Interviewer: The target is a carrier domain-containing protein from the Terrabacteria group, possibly just one domain of it: MQRKQEIQEIVKNYIGTRISLDDLDEEINIFEEGLVNSLFAIELMTFLEKAFAIKVGMDDLDMSYYRSIHAIADFVMRKEAEGVV

The starting binder is an antibody Fv: VH: EVQLVESGGGLVQPGGSLRLSCAASGFTLNDSIMNWVRQAPGKGLEWVGEIFGLFGGATTHYAESVKGRFTISRDDSKNSLYLQMNSLKTEDTAVYYCARPGEYDFETFTIENEDFPWGQGTTVTVSS VL: DIVMTQTPLSLSVTPGQPASISCKSSQSLVSDFGDTYLNWVLQKPGQSPQRLIYEVSNRDSGVPDRFSGSGSGTDFTLKISRVEAEDVGVYYCMQLFSLMTFGQGTKLEIK

The predicted pose of the binder on its target:
Amino acid sequence: MQRKQEIQEIVKNYIGTRISLDDLDEEINIFEEGLVNSLFAIELMTFLEKAFAIKVGMDDLDMSYYRSIHAIADFVMRKEAEGVV
Amino acid sequence: EVQLVESGGGLVQPGGSLRLSCAASGFTLNDSIMNWVRQAPGKGLEWVGEIFGLFGGATTHYAESVKGRFTISRDDSKNSLYLQMNSLKTEDTAVYYCARPGEYDFETFTIENEDFPWGQGTTVTVSS
Amino acid sequence: DIVMTQTPLSLSVTPGQPASISCKSSQSLVSDFGDTYLNWVLQKPGQSPQRLIYEVSNRDSGVPDRFSGSGSGTDFTLKISRVEAEDVGVYYCMQLFSLMTFGQGTKLEIK
Repeated sequence: MQRKQEIQEIVKNYIGTRISLDDLDEEINIFEEGLVNSLFAIELMTFLEKAFAIKVGMDDLDMSYYRSIHAIADFVMRKEAEGVV
Repeated sequence: EVQLVESGGGLVQPGGSLRLSCAASGFTLNDSIMNWVRQAPGKGLEWVGEIFGLFGGATTHYAESVKGRFTISRDDSKNSLYLQMNSLKTEDTAVYYCARPGEYDFETFTIENEDFPWGQGTTVTVSS
Repeated sequence: DIVMTQTPLSLSVTPGQPASISCKSSQSLVSDFGDTYLNWVLQKPGQSPQRLIYEVSNRDSGVPDRFSGSGSGTDFTLKISRVEAEDVGVYYCMQLFSLMTFGQGTKLEIK
């Protein structure tokens, strides 16, 4: 839980640099709500790789993993756990 | 050759419905960012909405002026994009264009934007 | 929504003379990776729109080098060094940083 909150804060700050929202809800679908566009999906994946030292591969190319701050945090935690083994 | 051809425009009364089609050739729609853009008589360009499929998904966004009334979809088997327009208003009178601002390249994690094809447009007139 | 504001809305230019169109965005169009999502589009009379310039300053294939784009952040300029008769039409700036929006258009005419 503490790790997930840390990830959420990092991701929230990143998304906040792209869109001028003062208070992002962790559950809002950022793509469906039109907060970000199609180009942002690629930029987000690159950011996550660098910020969390994880690898986004072909099996990770599913929009459901990136739809919200909550979903992104779950994805990052899963990918970090894969790196342990 | 990349081509986009819109069809389905016509005359319709306020409150009516119309479905526009955009037939694509020379590229695969399911890897593309596709947009509808309209132009009212004597006016500028106005974005209507987009559809993009990231990895088999179909996410749509709409201009506030059409949200809840218009629906964008695609049929990958026909390589065609659609705009379903419901509850039409006189201010929806315009030429409607489909356009492709970019394609995903999943091997390089980039957007390919070498070109930006537009169709020739289809005219929708909403009038009593 | 990102508002794009063009000036002037109309230009009347003698052939061979330069033209300049300004575009201002309501917020920065620069991504975290340094890309700037500003395009210029031309709609010639009776034709569909066509892109001229992408990412501020890159000319599309087949666009004459008399067209140049410049600017940064929120302030952008399209210049035509020597206007020709074939350049008539309406010029739009547009952005792809967020949901697509267009400037009002600048109508270029020959006088």

What is the site like?

Designer: It is largely helical, with hydrophobic residues such as L39, I42, M45 and F47 near polar N37 and S38, and a loop carrying M58 and L61. Target residues have no prefix, while H: and L: mark the binder's heavy and light chains, each numbered sequentially. Every structure and outcome here comes from computation, not from measured binding.

Interviewer: How does L:L99→F, in CDR-L3, fare against the start?

Designer: The start has no reliable pose, so the leucine's contacts are unknown. The swap is predicted to be harmless, and the pose stays uncertain.

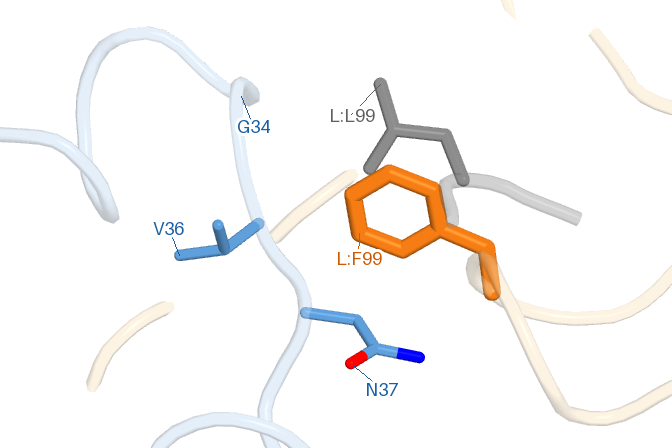
L:L99→F with target G34, V36 and N37, showing the old side chain in gray, the new in orange and target residues in blue. Here and below, any dashes link polar atoms that lie close in one sampled model; the text goes by what most predictions agree on, which may be fewer bonds.

Interviewer: What about H:F52→W, in CDR-H2?

Designer: The larger ring is also predicted to be harmless. Neither version is placed firmly enough to assign contacts.

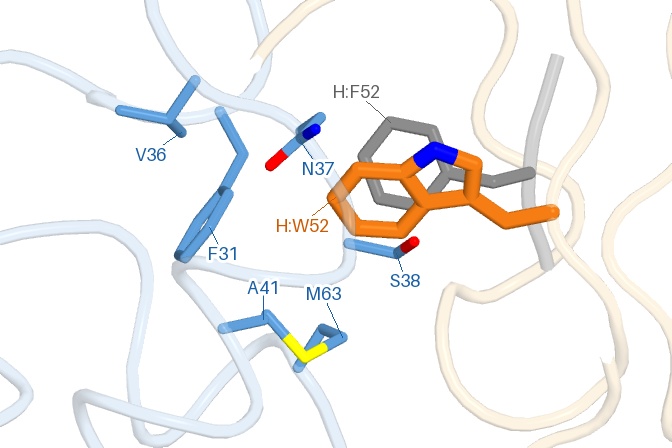
H:F52→W with target F31, V36, N37, S38, A41 and M63.

Interviewer: And H:E50→F, in the same CDR?

Designer: Trading the acid for an aromatic ring is predicted to be harmful. Without a dependable pose, contacts cannot say why.

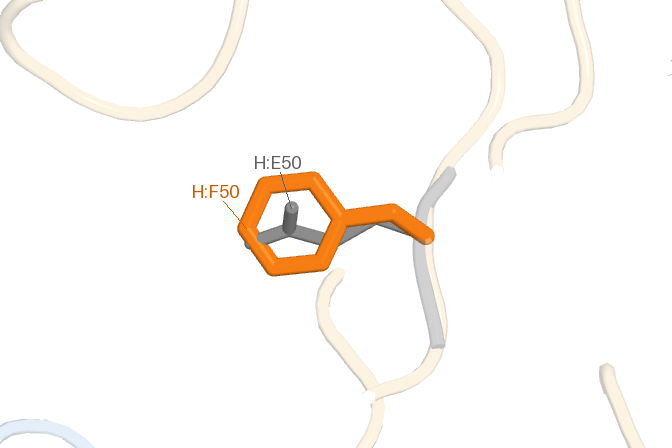
H:E50→F, with the old binder laid onto the new pose and no target residue near enough to draw.

Interviewer: What does H:F52→M do?

Designer: This flexible hydrophobic side chain is predicted to be harmless, with the binder's placement still unresolved.

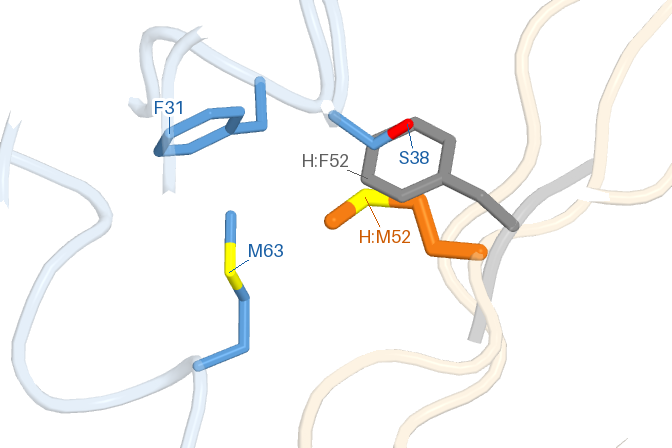
H:F52→M with target F31, S38 and M63.

Interviewer: How about H:Y104→R, in CDR-H3?

Designer: A positive charge in place of the ring is predicted to be harmful. There are no trustworthy contacts to explain it.

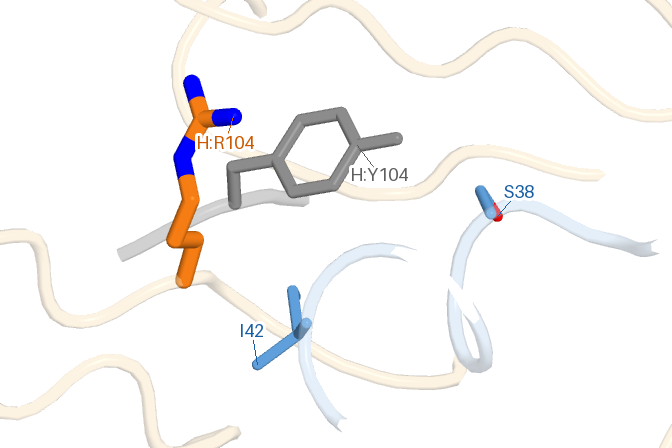
H:Y104→R with target S38 and I42.

Interviewer: And L:F33→W, in CDR-L1?

Designer: Enlarging that ring is predicted to be harmless, though it does not settle the pose.

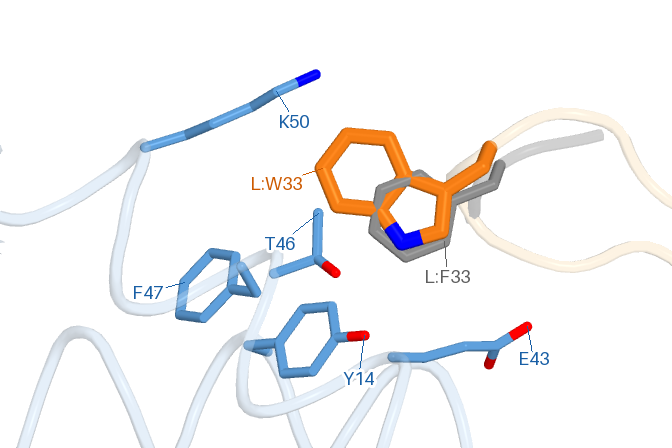
L:F33→W with target Y14, E43, T46, F47 and K50.

Interviewer: What happens with H:E50→Q?

Designer: It is predicted to be harmful, again without a clear pose. Glutamine keeps roughly glutamate's shape, which suggests the charge matters.

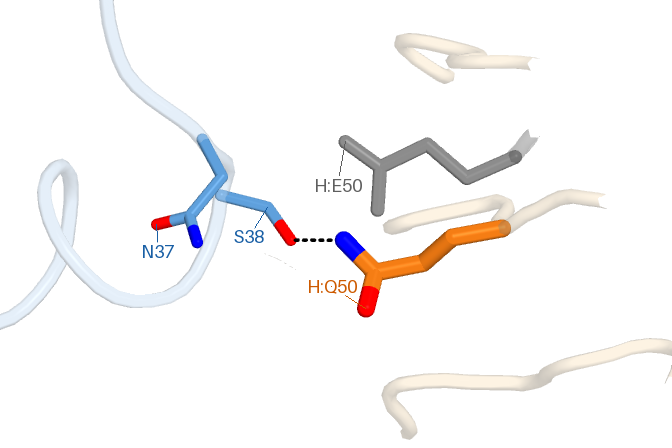
H:E50→Q with target N37 and S38.

Interviewer: And H:G56→T, in CDR-H2?

Designer: The glycine has no assignable contacts. The swap is predicted to be helpful, and this variant replaces the start as the incumbent. The pose is now well defined: H:T56 forms backbone-to-backbone hydrogen bonds with L61 and M63 and rests against D62. Glycine has the same backbone groups, so threonine probably helps by restricting the loop to a shape that pairs with the target.

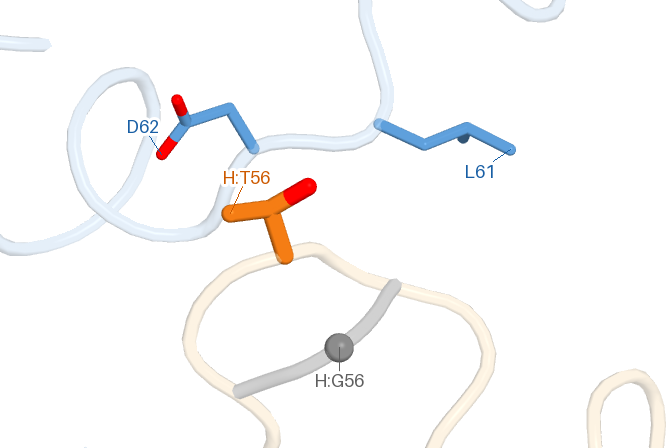
H:G56→T with target L61 and D62.

Interviewer: On that background, what about H:T59→Q?

Designer: This CDR-H2 threonine touches M63. Glutamine is predicted to be harmless, so the incumbent stays. It keeps M63 and also reaches F31, but the added contact apparently brings little.

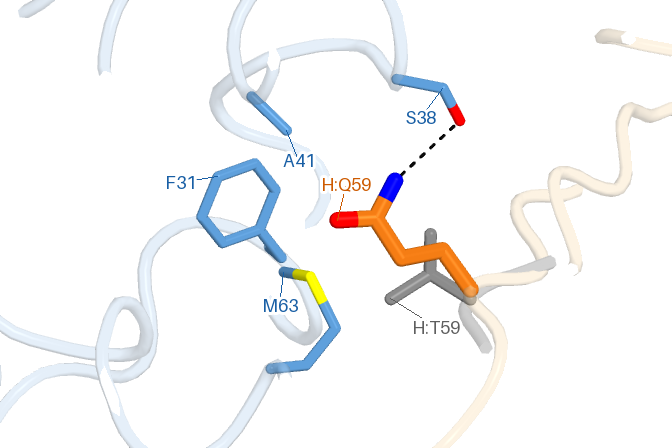
H:T59→Q with target F31, S38, A41 and M63.

Interviewer: How does H:Y104→F fare?

Designer: The tyrosine lies against I42. Removing its hydroxyl is predicted to be helpful, and the swap is carried forward. The ring still meets I42. Nearby, H:F109 gains contact with M45 and loses a backbone hydrogen bond to T46, while H:F106 leaves L61. A fully nonpolar ring may suit this hydrophobic patch, which would also fit arginine's result, although the shifts around it could contribute.

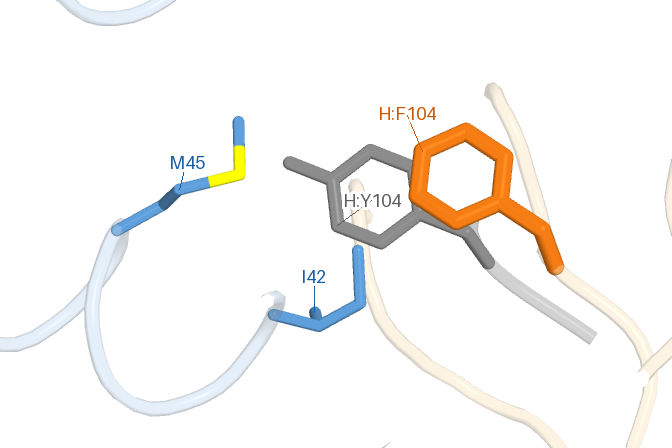
H:Y104→F with target I42 and M45.

Interviewer: What about H:E50→V?

Designer: In the incumbent, the glutamate hydrogen-bonds to the backbone and side chain of S38. Valine is predicted to be very harmful, and the pose becomes unreliable. The carboxylate probably anchors S38 in a way that valine, phenylalanine and neutral glutamine cannot match.

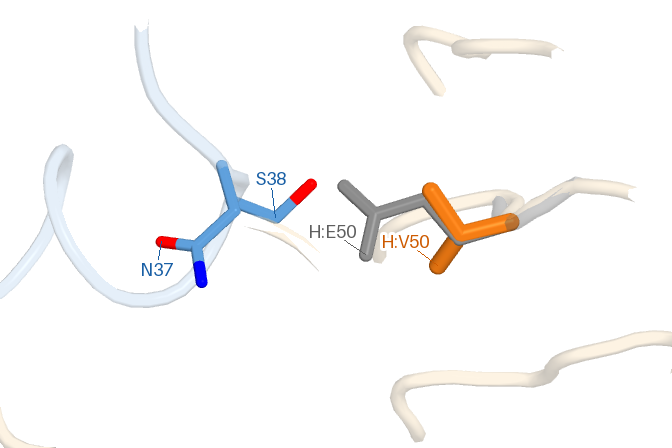
H:E50→V, with the variant laid onto the earlier design's pose, beside target N37 and S38.

Interviewer: And H:F52→A?

Designer: The ring sits against S38 and I42. Cutting it to a methyl group is predicted to be very harmful, leaving no dependable pose. Hydrophobic bulk seems to matter, since tryptophan and methionine are tolerated, though only on a background whose pose is already uncertain.

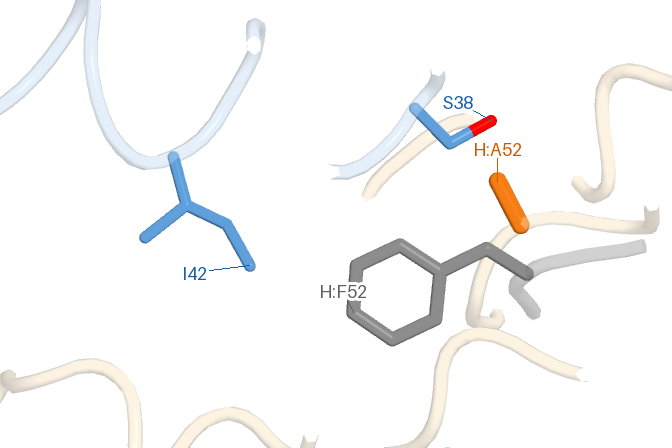
H:F52→A with target S38 and I42.

Interviewer: What does L:D32→Y do, in CDR-L1?

Designer: The aspartate touches Y14 and T17. Tyrosine is predicted to be very helpful, making this variant the incumbent. It keeps Y14 and trades T17 for F47, and those aromatic neighbours probably suit a ring better than a small acid. The heavy chain's contacts shift too. H:F109 gains M58 and L61, H:F55 loses D62, and H:T59 meets E32 while giving up M63 and its hydrogen bond to S38. The benefit may therefore extend beyond the swapped position.

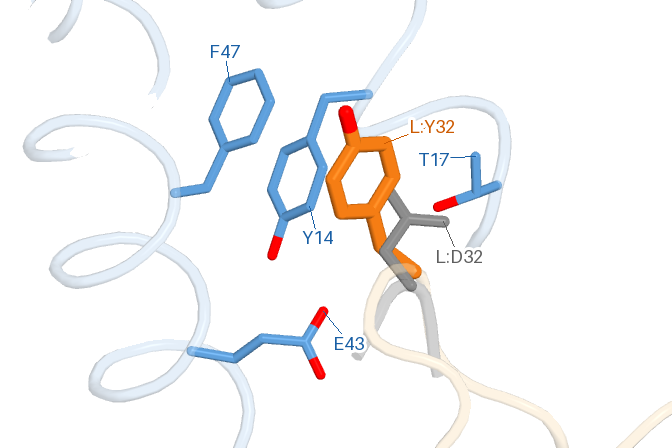
L:D32→Y with target Y14, T17, E43 and F47.

Interviewer: How about H:E50→N?

Designer: The glutamate still hydrogen-bonds to S38. This swap is predicted to be very harmful, and the binder can no longer be placed with confidence. Asparagine is polar but shorter and uncharged, so, as with glutamine, polarity alone appears insufficient.

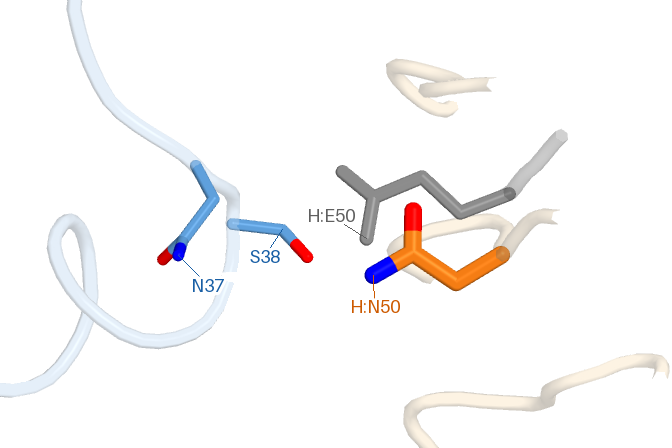
H:E50→N with target N37 and S38.

Interviewer: And H:E112→N, in CDR-H3?

Designer: That glutamate has no consistent contact with the target. Its replacement is predicted to be harmless, and the incumbent stays. Asparagine finds no lasting partner there either, which likely explains the indifference.

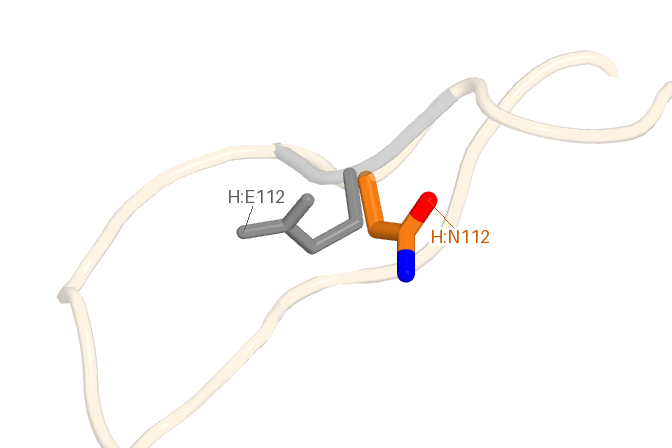
H:E112→N, with no target residue near enough to draw.

Interviewer: What happens with L:F33→V?

Designer: The phenylalanine nestles among E43, T46, F47 and K50. Valine is predicted to be very harmful. It makes no persistent target contact, so it is probably too short, despite being hydrophobic.

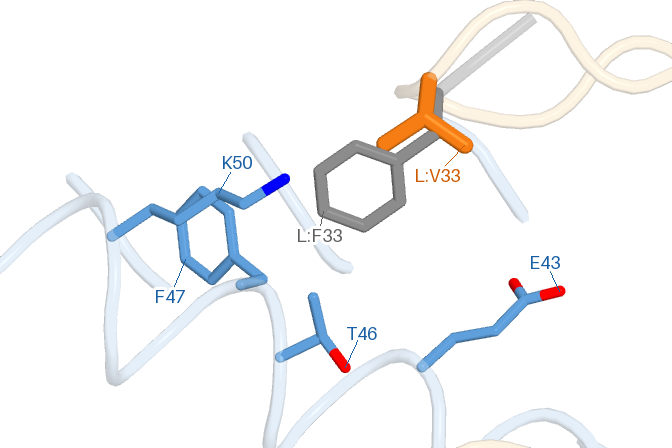
L:F33→V with target E43, T46, F47 and K50.

Interviewer: And L:F33→N?

Designer: This removes the same ring from the same helical patch, and it too is predicted to be very harmful. Asparagine only grazes E43. Together with valine's result and the earlier tolerance of tryptophan, that suggests the position needs a large aromatic surface.

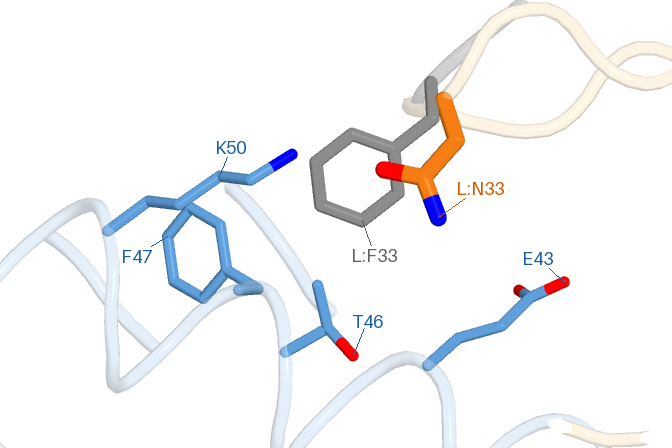
L:F33→N with target E43, T46, F47 and K50.

Interviewer: What about H:F109→L, in CDR-H3?

Designer: The ring lies against M45, V56, G57, M58 and L61. Leucine is predicted to be harmful. It merely brushes I42, V56, G57 and M58, and presumably fills this space less well than a broad, flat ring.

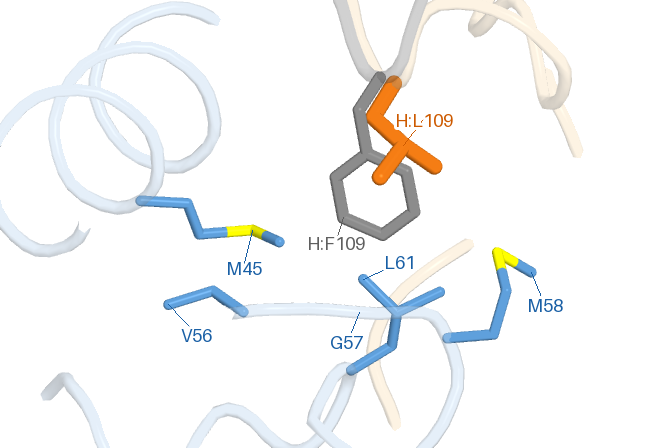
H:F109→L with target M45, V56, G57, M58 and L61.

Interviewer: Which design ranks best overall?

Designer: The one carrying H:G56→T, H:Y104→F and L:D32→Y. It ranks far above the start and has a confidently predicted interface. Its sequence is: VH: EVQLVESGGGLVQPGGSLRLSCAASGFTLNDSIMNWVRQAPGKGLEWVGEIFGLFTGATTHYAESVKGRFTISRDDSKNSLYLQMNSLKTEDTAVYYCARPGEFDFETFTIENEDFPWGQGTTVTVSS VL: DIVMTQTPLSLSVTPGQPASISCKSSQSLVSYFGDTYLNWVLQKPGQSPQRLIYEVSNRDSGVPDRFSGSGSGTDFTLKISRVEAEDVGVYYCMQLFSLMTFGQGTKLEIK

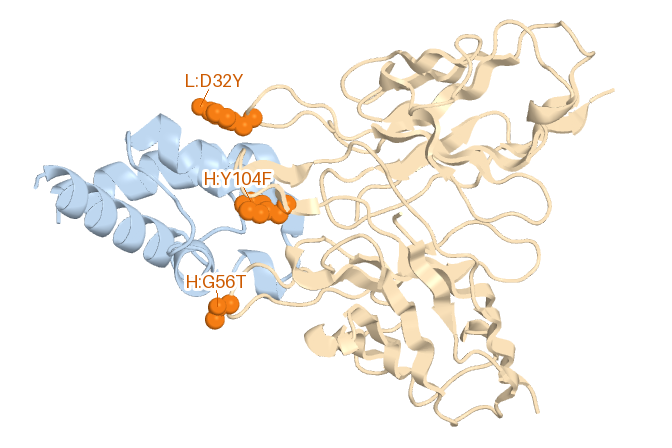
The whole final complex, with the target pale blue, the binder pale orange and side chains that differ from the start as orange spheres.

Interviewer: So what does this target want from a binder?

Designer: The predictions favor aromatic packing around well-placed hydrogen bonds. For the polar part, they favor glutamate at H:50 to hold S38, and threonine at H:56, whose backbone pairs with L61 and M63. For packing, they favor hydrophobic bulk at H:52 and phenylalanine at H:104 against I42, phenylalanine at H:109 between M45 and the V56 to L61 loop, and rings at L:32 and L:33 around F47.

In the model, H:F55 also covers a hydrophobic patch including I42, M45 and Y66, and the CDR-L3 backbone hydrogen-bonds to N37, though no variant tests those interactions directly.

The predictions argue against replacing H:E50, even with an amide, putting arginine at H:104, or trading the rings at H:52 and L:33 for small side chains. At H:109, even leucine falls short. H:59 and H:112 appear more forgiving, on the evidence of one swap each.